Biochemist: The target is an acyl carrier protein from Streptomycetaceae, with this sequence: MVRAQLAAHAELHPAADQLARTDDLYDHGLTSLASARIMLAVEGELGIEFPERLLGKALFSSIGRLTDACAELVDARSGSVTRGVAS

The starting design is a 93-residue minibinder: PSPAERKVLEEDQKIVEELVKEFAKAWDKAGGDEKLEKEVLEEFVKRLLGRVKNPRFARTVRKLIAILPLFKGENVPKVLEGFAEALRKKFLN

In silico complex, binder last:
């Protein structure tokens, strides 16, 4: 899911499917605009919201960091979001 | 969204697009002076957050500002144009 969103919104080199979880995405072509597009796309696909305090260059610095944050937010959502507003 | 909420979202989107356009002019006028660029950006953020009304729109604006480039090398007016487009897609499409 994260690798697909990187491929859709960023011009990475090498492509997202060839990057390790720990590779720095900014070193491989990630921009601030691409990061914003990925944030919004991931939120829509997973039905989560990134809290403002989590956002910054560190969150988008690697596939691993972004994937782990998404997993944590999905887990935290499991009881409250399904009874609230879906996107 | 409800028809009433959509009208507010359309008004908020217009505010963003107007302020981004004004930002681009002020940014160009700053001519690469880092102190002036910082002032232009701070004023943009203050006006934007002070004028948008819809709570979901405002929350997304704050998140986009948290991502906003702080380093040289990015075309900040172009990034903000992209943010405005992303907001339109999220709330009005």
């Amino acid at each position: 899911m994260v690798r697909a969103q990187l491929a859709a919104h960023a011009e990475l080199h090498p492509a997202a499917d060839q990057l390790a979880r720990t590779d720095d995405l900014y070193d491989h072509g990630l921009t601030s605009l691409a990061s914003a597009r990925i944030m919004l796309a991931v939120e829509g696909e997973l039905g989560i919201e990134f809290p403002e305090r989590l956002l910054g260059k560190a969150l988008f610095s690697s596939i691993g960091r972004l994937t782990d944050a998404c997993a944590e937010l999905v887990d935290a959502r499991s009881g409250s979001v399904t009874r609230g507003v879906a996107s | 969204p409800s028809p009433a909420e959509r009208k507010v979202l359309e008004e908020d989107q217009k505010i963003v697009e107007e302020l981004v356009k004004e930002f681009a002019k002020a940014w160009d006028k700053a001519g690469g002076d880092e102190k002036l660029e910082k002032e232009v950006l701070e004023e943009f953020v203050k006006r934007l957050l002070g004028r948008v009304k819809n709570p979901r729109f405002a929350r997304t604006v704050r998140k986009l500002i948290a991502i906003l480039p702080l380093f040289k090398g990015e075309n900040v007016p172009k990034v903000l144009e992209g943010f405005a487009e992303a907001l339109r897609k999220k709330f009005l499409n």

How does it sit?

Structural biologist: Every structure and outcome here is computed, so any verdict on binding is a prediction, not a measurement. The binder leads with helix 3. Its I67 lies against target S32, S35, A36, M39 and F60, its L64 against A36, and its P69 against S32. Binder R59, R62 and K63 form salt bridges with target E49, E52 and E43, respectively. From a loop, binder E74 hydrogen-bonds to target S32, while F83 in helix 4 covers target L33 and A36.

Biochemist: What happens with L64A, which trims the binder leucine resting on target A36?

Structural biologist: The mutant ranks far worse and has no reliable docked position. Target A36 offers only a methyl group, so the binder probably needs a longer side chain to reach it. The starting design remains the reference, the best so far and the basis for the next edit.

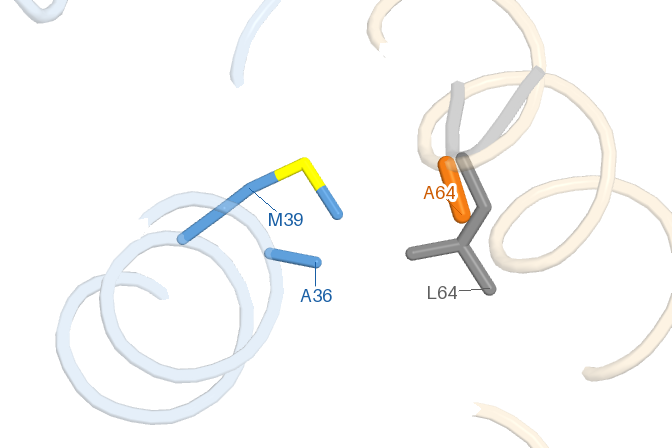
Binder edit L64A, with the old side chain in gray, the new one in orange, and target A36 and M39 in blue. Throughout, dashed lines are the polar contacts of just the one model drawn; a bond that most other predictions lack is treated as absent in the text.

Biochemist: Next are V16A in helix 1 and E43N in helix 2, both on the binder. Neither old residue is in steady contact with the target.

Structural biologist: The modelled interface improves, and this mutant becomes the reference. The new residues make no steady contact either, so direct interactions don't explain the gain, and neither edit can be credited alone.

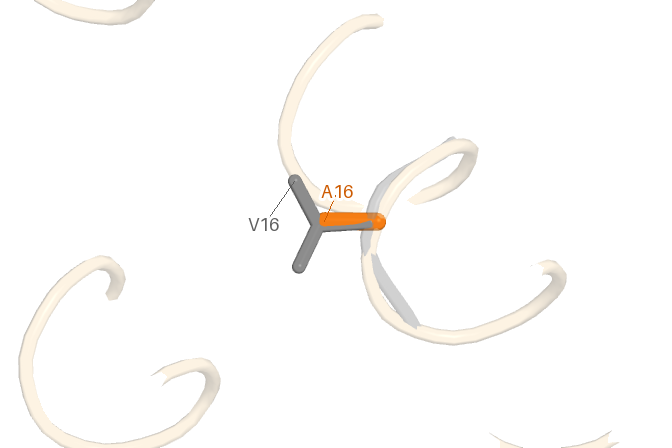
Binder edit V16A, with no target residue near enough to draw.

Biochemist: What about I67E with F71A? In this reference, I67 keeps its five target partners, and the binder's loop residue F71 lies against target Y26, L30, T31, S32 and S35.

Structural biologist: That ranks far worse. The binder docks differently, with E67 against target L40 and A71 making no lasting contact. Putting a charge on a largely nonpolar patch and removing an aromatic ring could each be costly.

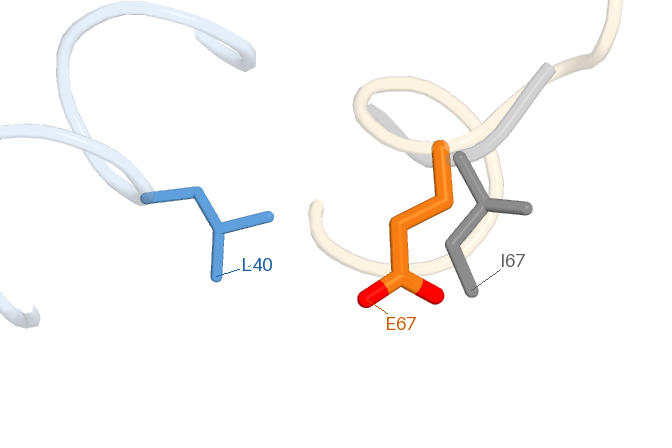
I67E beside target L40, with the old binder superimposed on the new pose.

Biochemist: Then F71M with E74I. The ring covers that same patch, and the glutamate hydrogen-bonds to target S32, including its backbone.

Structural biologist: The modelled interface deteriorates sharply. Neither new residue holds on to the target. An isoleucine side chain cannot hydrogen-bond, and flexible methionine may be a poor substitute for a flat ring, though the two effects can't be separated.

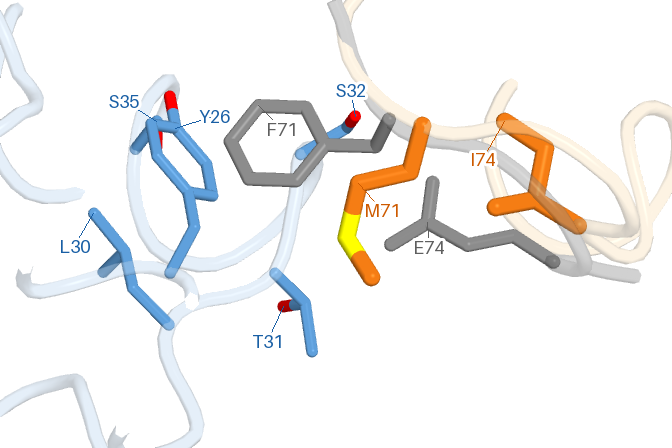
F71M and E74I with target Y26, L30, T31, S32 and S35.

Biochemist: How does L64W fare, with a larger side chain replacing the leucine on target A36?

Structural biologist: It ranks far worse. W64 still touches A36, and binder K63 even gains a salt bridge to target E49, so the contacts don't account for the drop. Since alanine also does badly, I suspect the space suits something of leucine's size and shape.

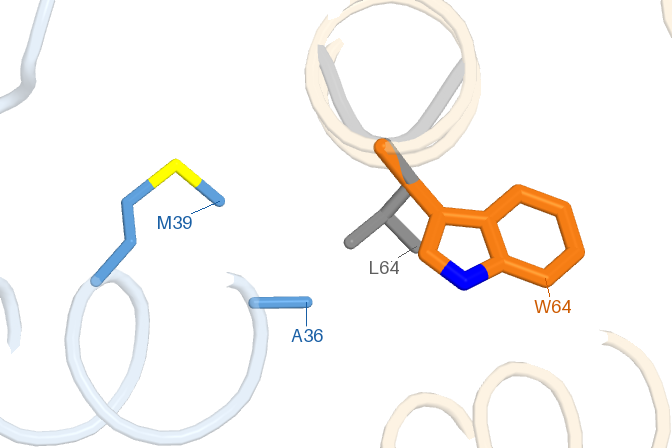
L64W with target A36 and M39.

Biochemist: Now K63I. The lysine lies along target M39, E52 and L55, forms a salt bridge with target E43, and hydrogen-bonds to the backbone of target F50.

Structural biologist: There is a large deterioration in the modelled interface. Isoleucine keeps the three packing partners but loses both polar links. Binder R59 picks up target E43 and packs against E49, and binder T60 meets target L40, without making up the difference. Lysine seems to do two jobs, packing with its carbon chain and bonding with its charged tip.

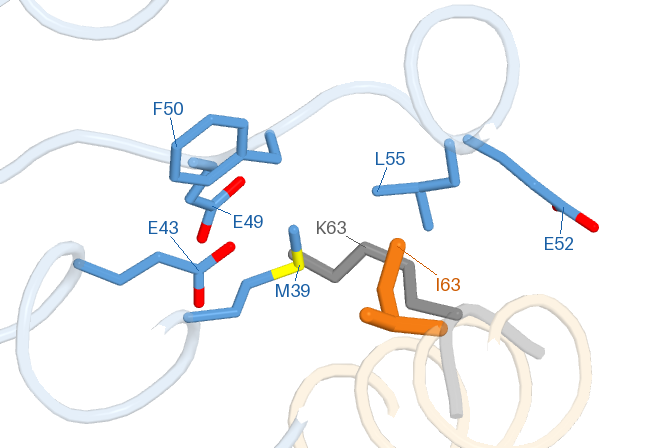
K63I with target M39, E43, E49, F50, E52 and L55.

Biochemist: And F71Y with K90M? F71 spans target Y26 and the stretch from L30 to S35, while K90 in helix 4 leans on target L40.

Structural biologist: This mutant ranks worse. M90 still meets L40, but Y71 only grazes target Y26 and K57. Binder K63 also trades its hydrogen bond to target F50 for a salt bridge with E49. The added hydroxyl may unseat the ring, although K90M could contribute to the decline.

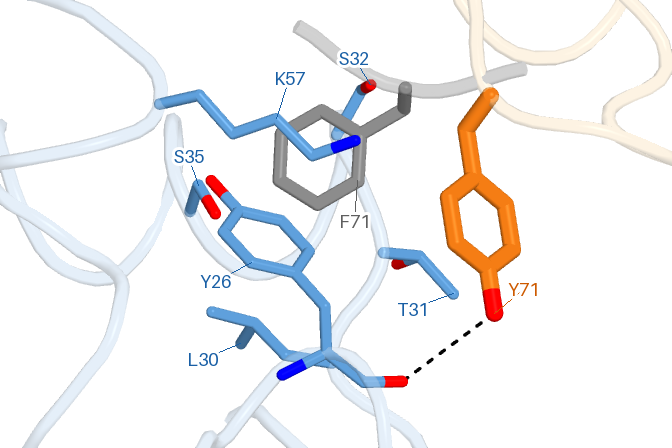
F71Y with target Y26, L30, T31, S32, S35 and K57.

Biochemist: L64A comes up again, now alongside the reference's V16A and E43N. The leucine's partner is still target A36.

Structural biologist: Again it ranks far worse. This time there is a pose to inspect, and A64 just brushes target M39. Binder I67, L70 and F83 lose target S32, K57 and L33, respectively, while I67 gains L55 and binder V79 gains L33. The leucine apparently helps keep neighboring contacts in register.

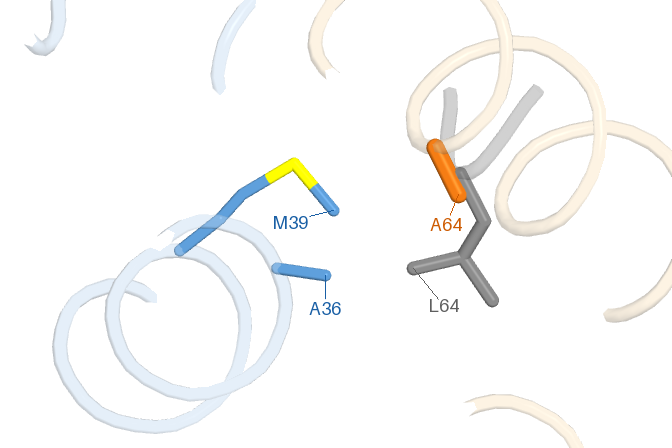
L64A with target A36 and M39.

Biochemist: What does F71W do by itself, given the phenylalanine's contacts with target Y26, L30, T31, S32 and S35?

Structural biologist: The modelled interface deteriorates. Tryptophan keeps Y26 and S32 and reaches target K57, but gives up L30, T31 and S35. Being aromatic is evidently not enough, and the smaller, plain ring probably fits this surface more closely.

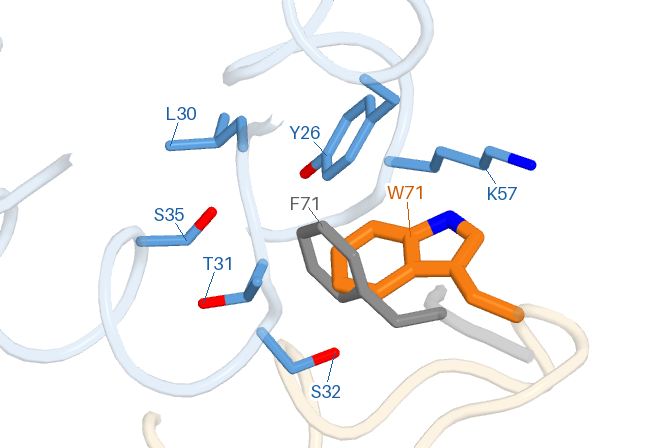
F71W with target Y26, L30, T31, S32, S35 and K57.

Biochemist: Take I67T. The isoleucine touches target S32, S35, A36, M39 and F60.

Structural biologist: It ranks far worse than the reference. Of those partners, threonine retains only A36, and a new contact between binder A66 and target L55 doesn't compensate. Threonine branches like isoleucine but is shorter and polar, which suggests that this site needs nonpolar bulk.

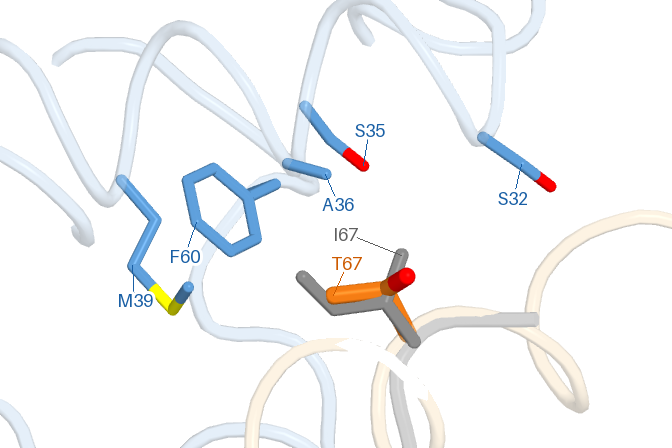
I67T with target S32, S35, A36, M39 and F60.

Biochemist: And L64P, in place of the leucine that contacts target A36?

Structural biologist: The modelled interface deteriorates severely, and no dependable pose emerges. Proline lacks leucine's reach and cannot donate the backbone hydrogen bond a helix relies on, so it may also distort binder helix 3.

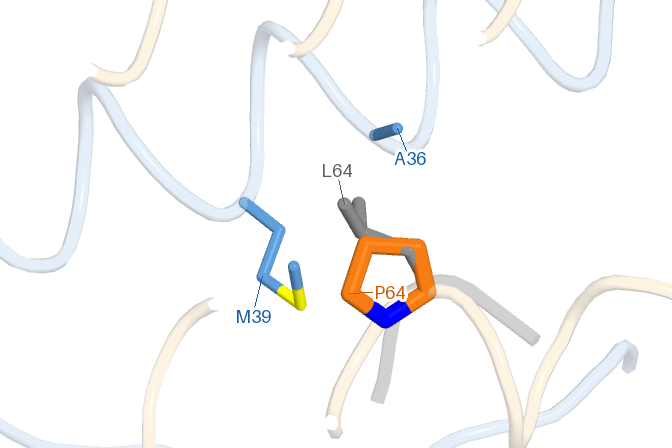
L64P with target A36 and M39.

Biochemist: Over in helix 4 there is A86Y. The alanine only skims target L40.

Structural biologist: That mutant ranks far worse. Y86 does pack against L40, and binder A66 reaches target L55, but binder K63 stops packing against target E52. The bulky ring may nudge the binder out of its seat. An added contact doesn't guarantee a better overall fit.

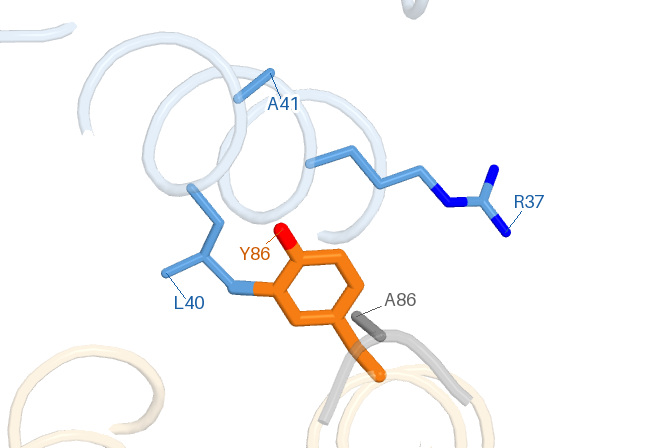
A86Y with target R37, L40 and A41.

Biochemist: How about R59E with I67S? The arginine pairs with target E49, and the isoleucine fills the patch around target A36, M39 and F60.

Structural biologist: Together they make the modelled interface deteriorate greatly. E59 ends up near the like-charged target E52, S67 only lightly touches target S35, A36, G56 and F60, and binder L70 loses target K57. Repulsion and lost packing are both plausible causes. Threonine already showed that shrinking I67 can be costly alone, so the share due to R59E is uncertain.

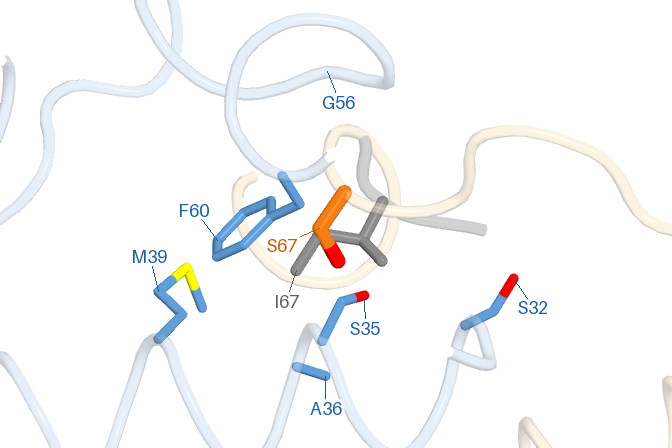
I67S with target S32, S35, A36, M39, G56 and F60.

Biochemist: Next, R62H and F71L. R62 has a salt bridge to target E52, and F71 has its five partners around target L30.

Structural biologist: The pair ranks worse. Histidine, shorter and mostly uncharged, hardly reaches E52, while leucine keeps only target S32. Either loss could matter, but the leucine's reduced footprint fits the idea that this patch prefers phenylalanine's shape.

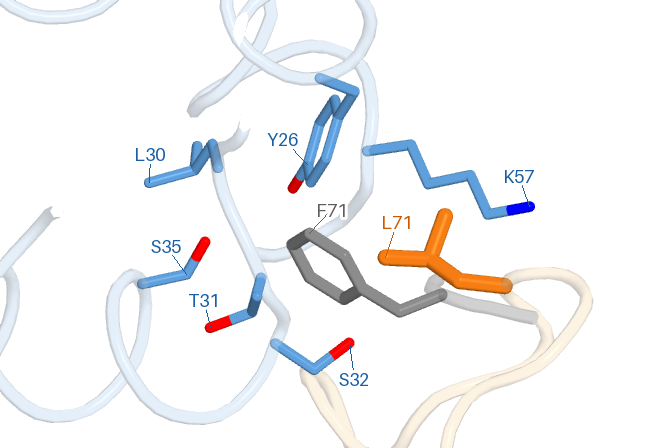
F71L with target Y26, L30, T31, S32, S35 and K57.

Biochemist: What if I67E comes with F71D? Those replace the two hydrophobic side chains that share target S32 and S35.

Structural biologist: The result ranks far worse. As in the earlier I67E mutant, the binder adopts another pose, with E67 on target L40. D71 finds a salt bridge to target R37. The original site probably accommodates these charges poorly, and that bridge doesn't rescue the new arrangement.

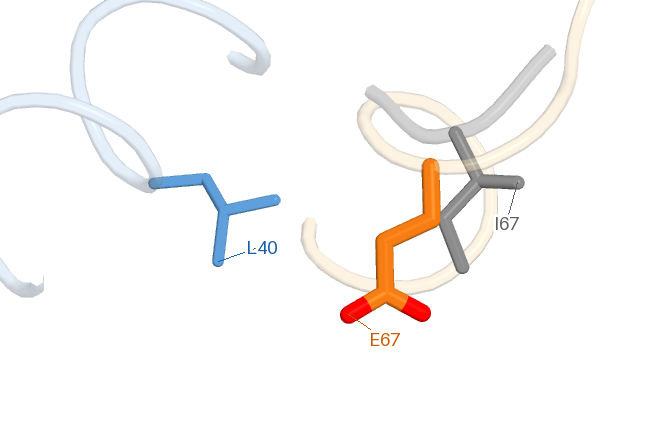
I67E near target L40, with the old binder overlaid on the new pose.

Biochemist: Then P69R, in helix 3. The proline touched target S32 in the starting design but has no steady contact in the reference.

Structural biologist: This one ranks better and becomes the reference, keeping V16A and E43N. R69 has no steady target contact either, so the contacts leave the gain unexplained. Replacing proline might let the helix settle more favorably, or a positive charge might suit an acidic target, but both are conjecture.

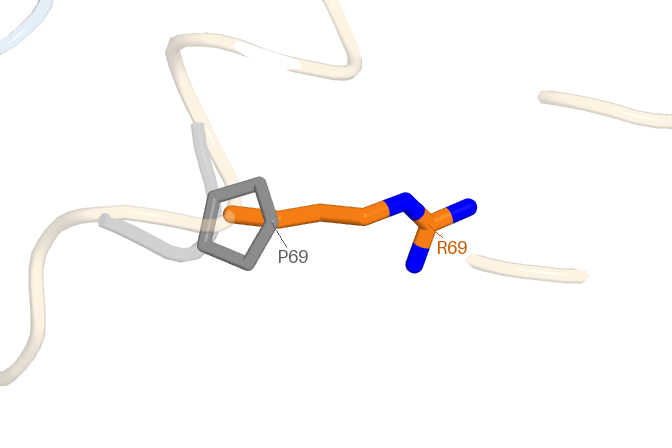
Binder edit P69R, with no target residue close enough to show.

Biochemist: And L70M with E74Q? The leucine sits on target G56, K57 and F60, and the glutamate hydrogen-bonds to both the side chain and backbone of target S32.

Structural biologist: The modelled interface deteriorates. M70 keeps all three partners, but Q74 retains only the bond to the serine's side chain, and binder F71 slips off target L30. A charged carboxylate may grip S32 better than a neutral amide, though L70M can't be excluded as a cause.

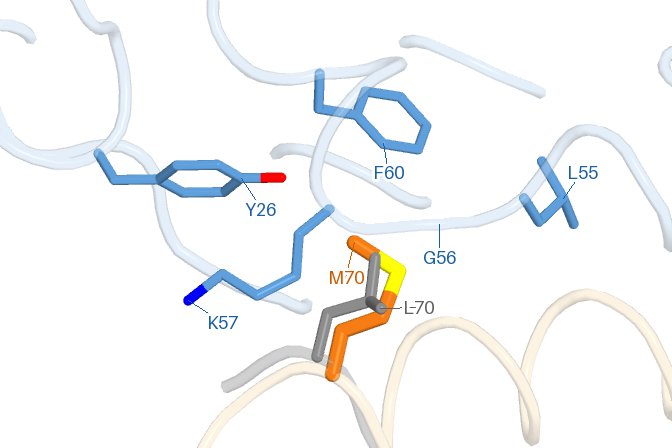
L70M with target Y26, L55, G56, K57 and F60.

Biochemist: Which design comes out best overall?

Structural biologist: The one carrying binder edits V16A, E43N and P69R. It ranks far better than the start, and its interface is predicted with confidence, although none of the three new residues steadily touches the target. Its sequence is: PSPAERKVLEEDQKIAEELVKEFAKAWDKAGGDEKLEKEVLENFVKRLLGRVKNPRFARTVRKLIAILRLFKGENVPKVLEGFAEALRKKFLN

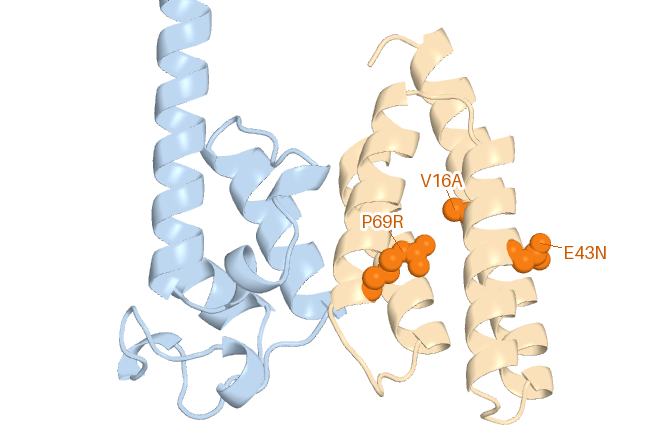
The final complex, with the target in pale blue, the binder in pale orange, and side chains that differ from the start as orange spheres.

Biochemist: So what does this target want from a binder?

Structural biologist: The predictions favor a closely fitted hydrophobic center. That means binder I67 against target S32, S35, A36, M39, L55 and F60, L64 on target A36, and F71 across target Y26 and the L30 to S35 stretch. Binder K63 adds a long, positively charged side chain that reaches target E43 and the F50 backbone.

Around that center, they favor a positive R59 facing target E49, an acidic E74 at target S32, and L70 and K90 for packing, although these were edited only in pairs. Binder F83 covers target L33 and A36 but is untested.

The things to avoid are small or polar residues at binder position 67, alanine, proline or tryptophan at 64, replacing the phenylalanine at 71, losing the charge at 63, a bulky ring at 86, and probably negative charge facing the target's glutamates. The predicted gains come from keeping that contact surface and editing positions outside it.